# A minibinder against bacterial ferredoxin

Target, bacterial ferredoxin: MKLQTINKNCSGCGICKLICSLSNFKKAAPSRALLNIEGRFPEPGDYLIHVCDQCGVCAEVCPVEAISEKNGVYIIDPDECIGCYICVDECPHQVMIRLKEKNIAAKCISCGECVEICPRDALSFAENLQDTGGVK

Starting binder: QYKFYFIIKGNKVIFFDIDENEIPSLNYGYIKKKKNTLDIYDPFSNSKIKFVYDKDKNKLSIYKDDKKKYKFIEDEDIPSTFKKFN

Computed backbone of the complex, before any changes:
Amino acid sequence: MKLQTINKNCSGCGICKLICSLSNFKKAAPSRALLNIEGRFPEPGDYLIHVCDQCGVCAEVCPVEAISEKNGVYIIDPDECIGCYICVDECPHQVMIRLKEKNIAAKCISCGECVEICPRDALSFAENLQDTGGVK
Amino acid sequence: QYKFYFIIKGNKVIFFDIDENEIPSLNYGYIKKKKNTLDIYDPFSNSKIKFVYDKDKNKLSIYKDDKKKYKFIEDEDIPSTFKKFN
Repeated sequence: MKLQTINKNCSGCGICKLICSLSNFKKAAPSRALLNIEGRFPEPGDYLIHVCDQCGVCAEVCPVEAISEKNGVYIIDPDECIGCYICVDECPHQVMIRLKEKNIAAKCISCGECVEICPRDALSFAENLQDTGGVK
Repeated sequence: QYKFYFIIKGNKVIFFDIDENEIPSLNYGYIKKKKNTLDIYDPFSNSKIKFVYDKDKNKLSIYKDDKKKYKFIEDEDIPSTFKKFN
């Protein structure tokens, strides 16, 4: 399952980032969220949501092959990761983070918590849309 | 250390974290404040998000549309955030 965005629906409220950090790291730390919201101020309601689309660039650049794909989702193996952060730097959406205290990188695993909590339906899965054109 | 808090400006809420770079979270909708409770309404989707802080248990609960979605316990950053409500 791959995240999709409907930017015109986004209010910029940031609750998706809060929920992402709570779910994935058990911390109320929106700056550690595995998605991002870019505001194009001063225009109200003009936000761009950056999500992982499971493109696999992180797996391609990983020098120790710590990132593998299962059912369209790329997963970092924390036991194999060496904390080089090449994948963070190379992510096309810039939505991977450095967990320095654990010496690993982190990325979105398509858990769907951001989709569920969004009050504006600005996030969805491709599976929730008819997939006739290979929407990523 | 992680610090999470709200700033309320009129009917908007802005979320912040430890790196002190402002994360713009503007125009979320109406805000109705009570002691230990923050209701946030989105007038376009008719959805609501409610934060309820129980200071006795040091626990923050988050609801969407009156359904309990999450609870978060034992993060001292959350208590200090709620002490900044007017």

All structures and binding effects described here were predicted, and none was measured.

## The strands and outlying positions

The first mutant carried K68->L in binder strand 7 and was predicted to destabilize the complex. The lysine had no steady contact with the target, and the leucine mutant could not be placed reliably, so contacts did not explain the result. The starting binder remained the parent sequence.

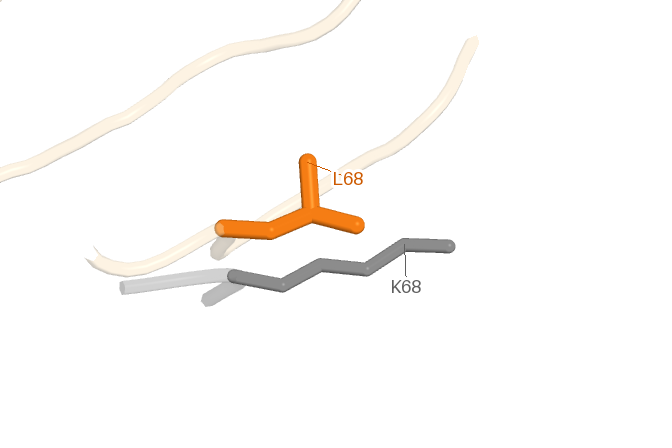
Binder K68->L, with no target residue near enough to draw; close-ups show old side chains in gray, new ones in orange and target residues in blue. Each close-up shows one of several predicted models, with close polar atoms joined by dashes; the description keeps to bonds found in a majority of the models.

For F15->M in strand 2 with K34->S in a loop, the predicted effect was positive. Binder F15 had only grazed target C13 and I15, whereas methionine packed against target I15, perhaps because a flexible chain fitted there better than a rigid ring. Binder position 34 made no steady contact with either side chain. Neither replacement was tested alone, and both entered the parent sequence.

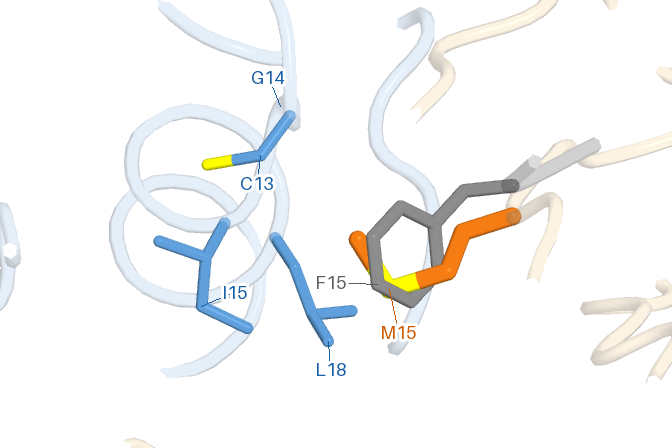
Binder F15->M beside target C13, G14, I15 and L18.

Combining F4->W in strand 1 with Y28->R in strand 3 was predicted to destabilize the complex. Tryptophan kept the phenylalanine's packing on target L18, A28 and P30 and also reached G14 and K17, while binder position 28 stayed out of steady contact. The binder shifted: its D17 gained a salt bridge to target K17 but lost a hydrogen bond to the target S31 backbone, its Y2 left target R32, and its S45 and N46 gained contacts with target P119. The larger ring may have forced this rearrangement. The pair was dropped.

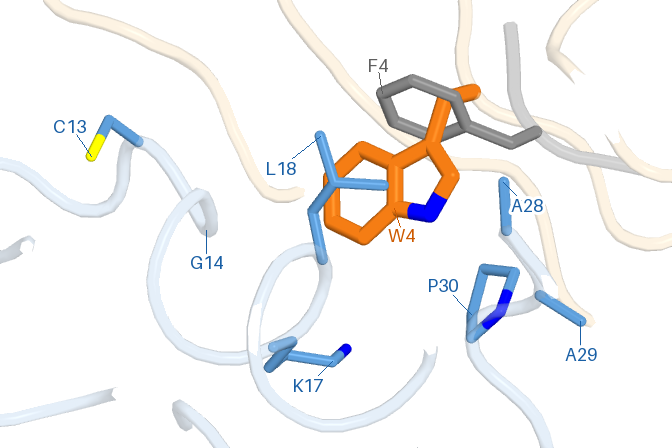
Binder F4->W among target G14, K17, L18, A28 and P30, with the old binder laid onto the new pose.

K59->I, in strand 6, had a strongly negative predicted effect and was discarded. The lysine had no lasting target contact, yet the mutant had no dependable binding pose. A hydrophobic replacement may have disturbed the binder itself, but the contacts offered no explanation.

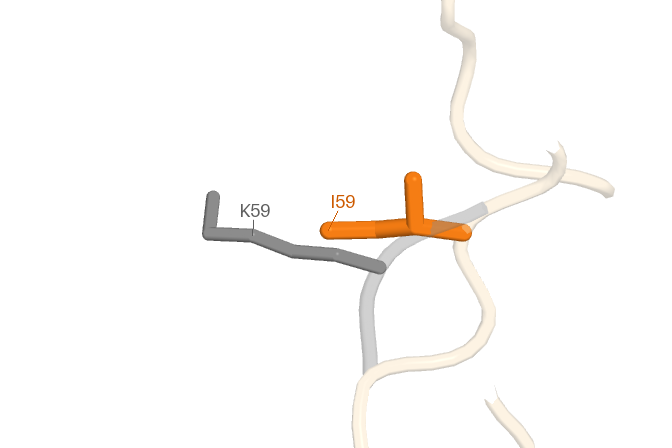
Binder K59->I laid onto the earlier pose, with no target residue near enough to draw.

The loop replacement E74->I was predicted to destabilize the complex and was not kept. Neither side chain engaged the target steadily, and new packing of binder I23 on target S31 did not account for the loss.

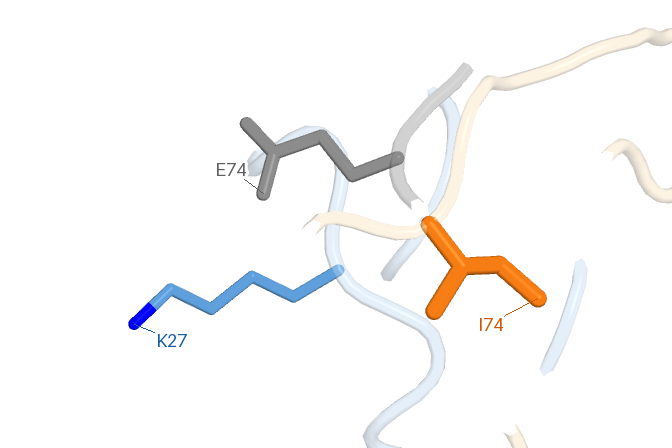
Binder E74->I with target K27.

## Strand 2 and other positions along the binding face

With D17->Y in strand 2 and I49->M in strand 5, the predicted effect was strongly negative. Binder D17 had rested on target A29, P30 and S31 and hydrogen-bonded to both the backbone and side chain of S31. Binder I49 had packed against target I15, I117 and P119. Tyrosine probably could not reproduce the short aspartate's bonds, but the mutant's pose was uncertain and either replacement could have been responsible. Neither was retained.

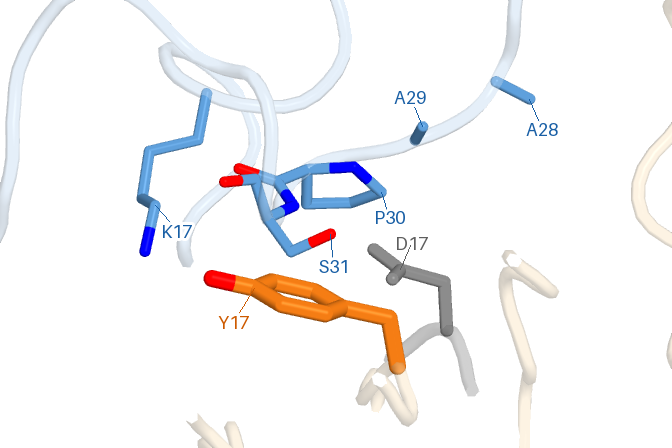
Binder D17->Y laid onto the earlier pose, near target K17, A28, A29, P30 and S31.

The mutant pairing M15->W in strand 2 with D42->Q in a loop was predicted to destabilize the complex greatly. In the parent sequence, binder M15 lay against target I15 and binder D42 formed a salt bridge with target R120. Glutamine removed that negative charge and tryptophan may have been too bulky, though no reliable pose emerged to test either idea. The parent sequence stood.

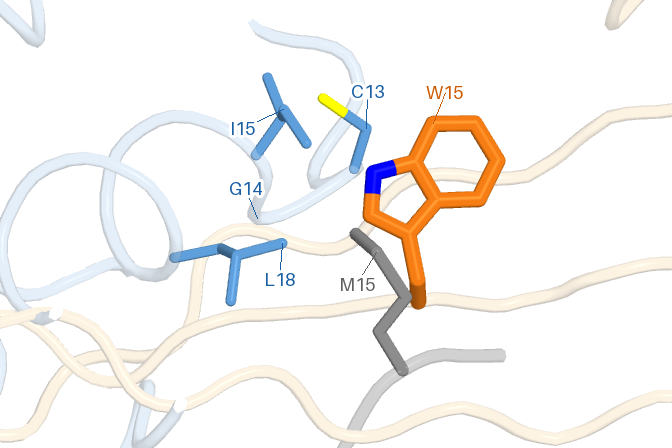
Binder M15->W laid onto the earlier pose, beside target C13, G14, I15 and L18.

S25->E, in a loop, had a negative predicted effect and was set aside. Serine had brushed target S11, G12 and C13, and glutamate merely brushed G12, C13 and G14. The added charge may have approached the target without finding a partner.

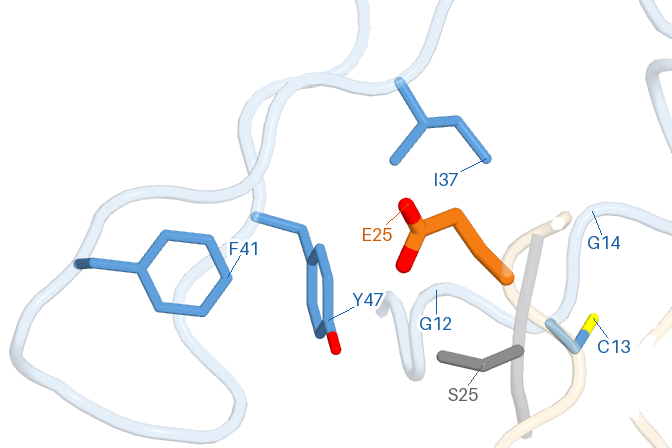
Binder S25->E with target G12, C13, G14, I37, F41 and Y47.

Together, V13->F and D19->E in strand 2 were predicted to stabilize the complex. Phenylalanine reached target C13, where valine had made no steady contact. Binder D19 had only skimmed target S31, while the longer glutamate formed a salt bridge with target R32. Binder Y2 gave up R32, packed on target K27 and hydrogen-bonded to the backbone of target A28 and A29, and binder L26 left target C13. Extra reach plausibly helped at either position, and both replacements joined the parent sequence.

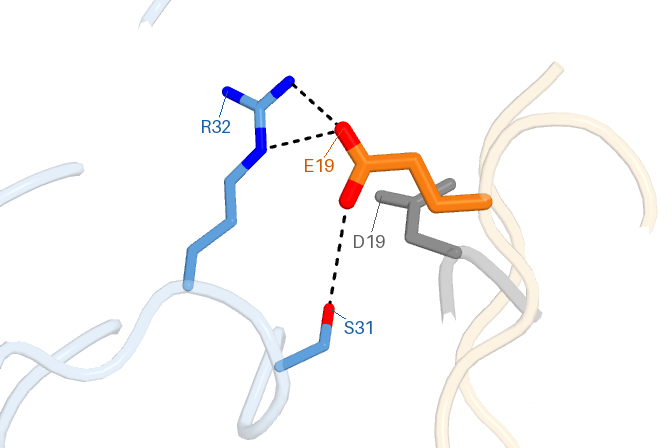
Binder D19->E beside target S31 and R32.

## The loops and strand 4

The loop replacement N46->D left predicted stability essentially unchanged and was not adopted. Asparagine had made a backbone hydrogen bond with target P119 and had both touched and hydrogen-bonded to target D121, whereas aspartate held no steady contact. Binder K64 and K69 also lost packing on target E116, while binder I62 gained packing on target L18. The lost contacts were apparently dispensable or compensated.

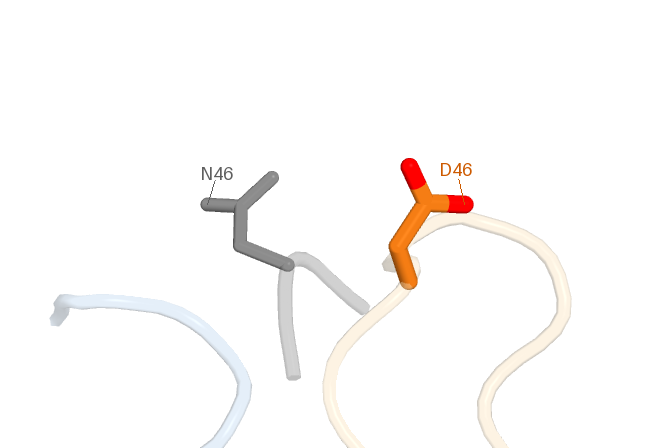
Binder N46->D, with the old binder laid onto the new pose and no target residue near enough to draw.

For I73->E, also in a loop, the predicted effect was positive, and the mutant became the parent sequence. Isoleucine had leaned on target K26, but glutamate had no steady partner. Elsewhere, binder N27 gained a hydrogen bond to the target G12 backbone and packing on target C13, while binder K69 lost packing on target E116. An acidic residue may have suited the surroundings of target K26, although no salt bridge appeared.

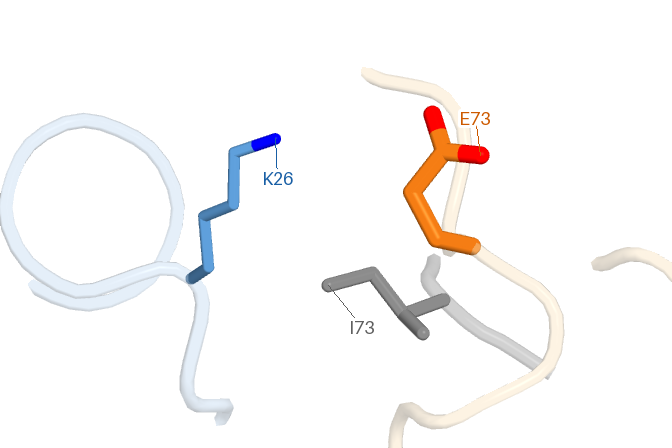
Binder I73->E near target K26.

I40->F in strand 4, combined with E76->T in a loop, was predicted to destabilize the complex. Phenylalanine kept the isoleucine's contact with target I15 and added C13 and P119. Threonine lightly touched target K26 and A28, where glutamate had made no steady contact, and binder I49 gained packing on target I15. These added contacts did not explain the loss, and the pair was dropped.

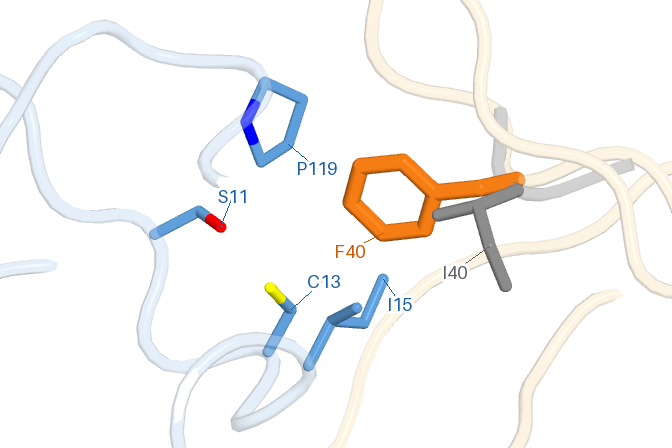
Binder I40->F among target S11, C13, I15 and P119.

When I40->F was paired instead with the loop replacement F44->Y, the predicted effect was negative. Binder F40 packed only on target I15, as isoleucine had. Tyrosine barely reached target R120, against which binder F44 had rested, and binder N27 lost a hydrogen bond to target K17. Neither replacement was kept. Both F40 mutants hinted that a ring fitted poorly there, but neither isolated it.

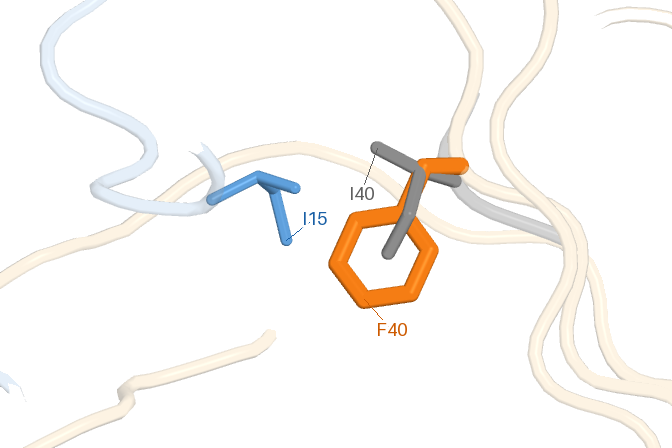
Binder I40->F beside target I15.

## The loops around target P119 and L22

S45->T, in a loop, was predicted to destabilize the complex severely and was rejected. Serine had packed on target P119, while threonine hydrogen-bonded to its backbone. Binder Y2 lost its bonds to the target A28 and A29 backbone and returned to target R32, and binder N27 lost its bond to target G12. The branched side chain may have nudged the binder enough to disturb these other sites.

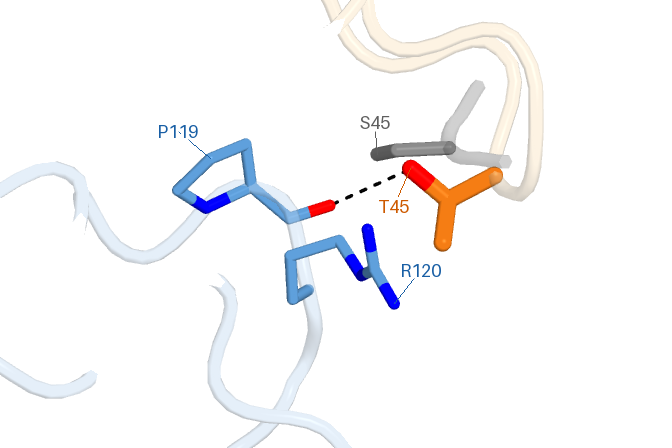
Binder S45->T beside target P119 and R120.

The loop replacements F44->Y and F72->N had a strongly negative predicted effect. Tyrosine again loosened the contact with target R120, and the small, polar asparagine lost the packing of binder F72 on target L22 and A28. Binder Y2 traded its backbone hydrogen bonds for target R32, and binder M15 lost contact with target P30, although binder I49 gained target I15. Lost aromatic packing was a likely cause, and the parent sequence was retained.

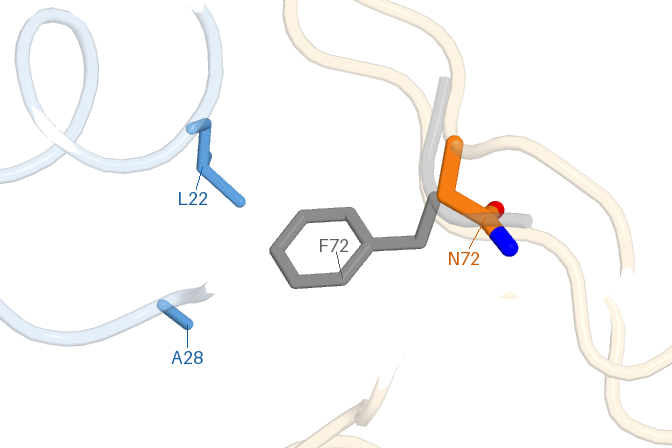
Binder F72->N beside target L22 and A28.

E74->I, repeated on the updated parent sequence, was predicted to destabilize the complex greatly and was discarded. This loop position again had no steady target contact before or after, so the damage was presumably indirect. Binder Y2, M15 and N27 lost interactions with target A29, P30 and G12, respectively. New ones from binder Y28, I49 and Y70 to target G12, I15 and E113 apparently did not compensate.

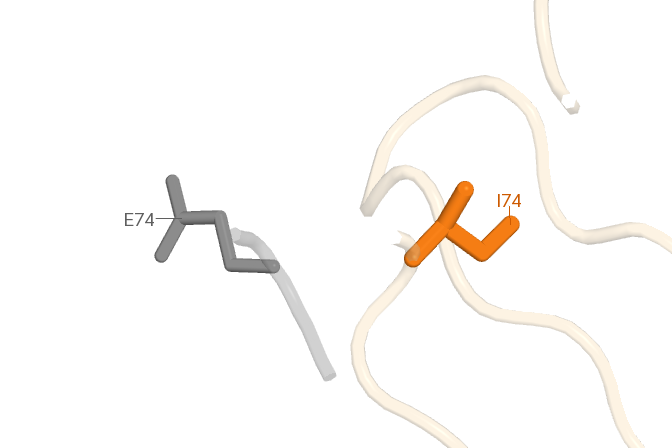
Binder E74->I, with the old binder laid onto the new pose and no target residue near enough to draw.

For the loop replacement S47->T, the predicted effect was negative, so serine stayed. Both side chains sat against target P119, but binder Y2 and Y70 lost their hydrogen bonds to the backbone of target A29 and L22, respectively. As at binder position 45, an extra methyl group may have altered how the binder sat.

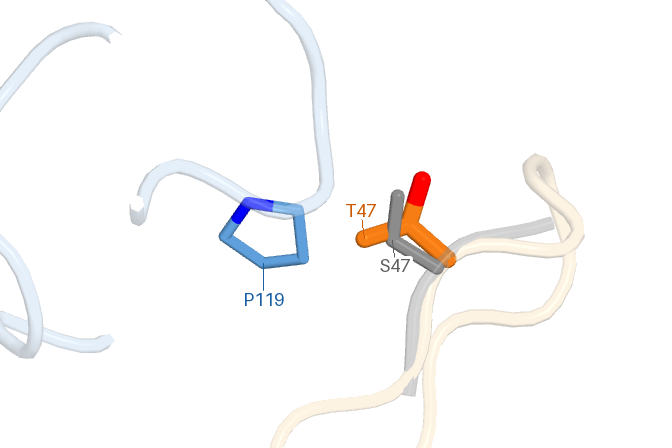
Binder S47->T beside target P119.

## The whole interface

The best design carried V13->F, F15->M, D19->E, K34->S and I73->E. Its interface was modelled with confidence, and its complex was predicted to be far more stable than the starting one.

Final binder: QYKFYFIIKGNKFIMFDIEENEIPSLNYGYIKKSKNTLDIYDPFSNSKIKFVYDKDKNKLSIYKDDKKKYKFEEDEDIPSTFKKFN

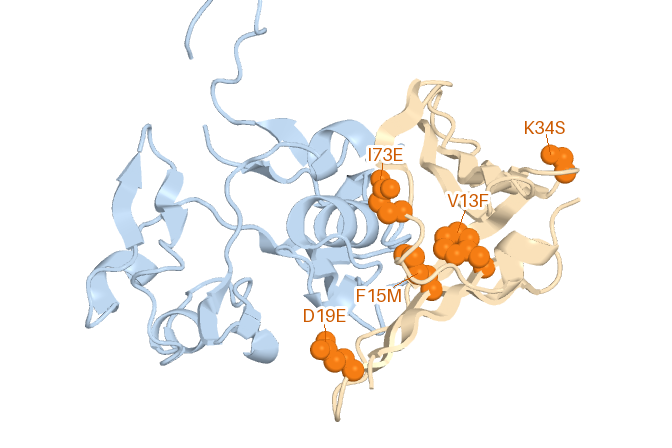
The final complex, with the target in pale blue, the binder in pale orange and side chains that differ from the start as orange spheres.

The predictions favored hydrophobic binder side chains across the target's nonpolar surface. Binder F4, M15, F51 and I62 covered target L18, and binder I40 and F51 met target I15. Binder F13 lay on target C13, binder I49 on target I117 and P119, and binder Y70 and F72 on target L22.

Around this packing, the favored design paired binder E19 with target R32, binder D42 and F44 with target R120, and binder K64 and K69 with target E116. Hydrogen bonds ran from binder D17 to target S31, from binder N27 to target G12 and K17, and from binder Y2 to the target A28 and A29 backbone. Several unfavorable mutants lost one or both of those Y2 bonds, though many of these positions were never varied alone.

The predictions preferred small serines at binder positions 45 and 47, beside target P119, and glutamate over isoleucine at binder position 73. They disfavored hydrophobic replacements of binder K59, K68 and E74, even though those residues lacked steady target contacts. On the weaker evidence of paired replacements, they also argued against bulkier aromatics at binder positions 4, 15, 17 and 40, tyrosine at 44, and losing the charge at 42 or the ring at 72.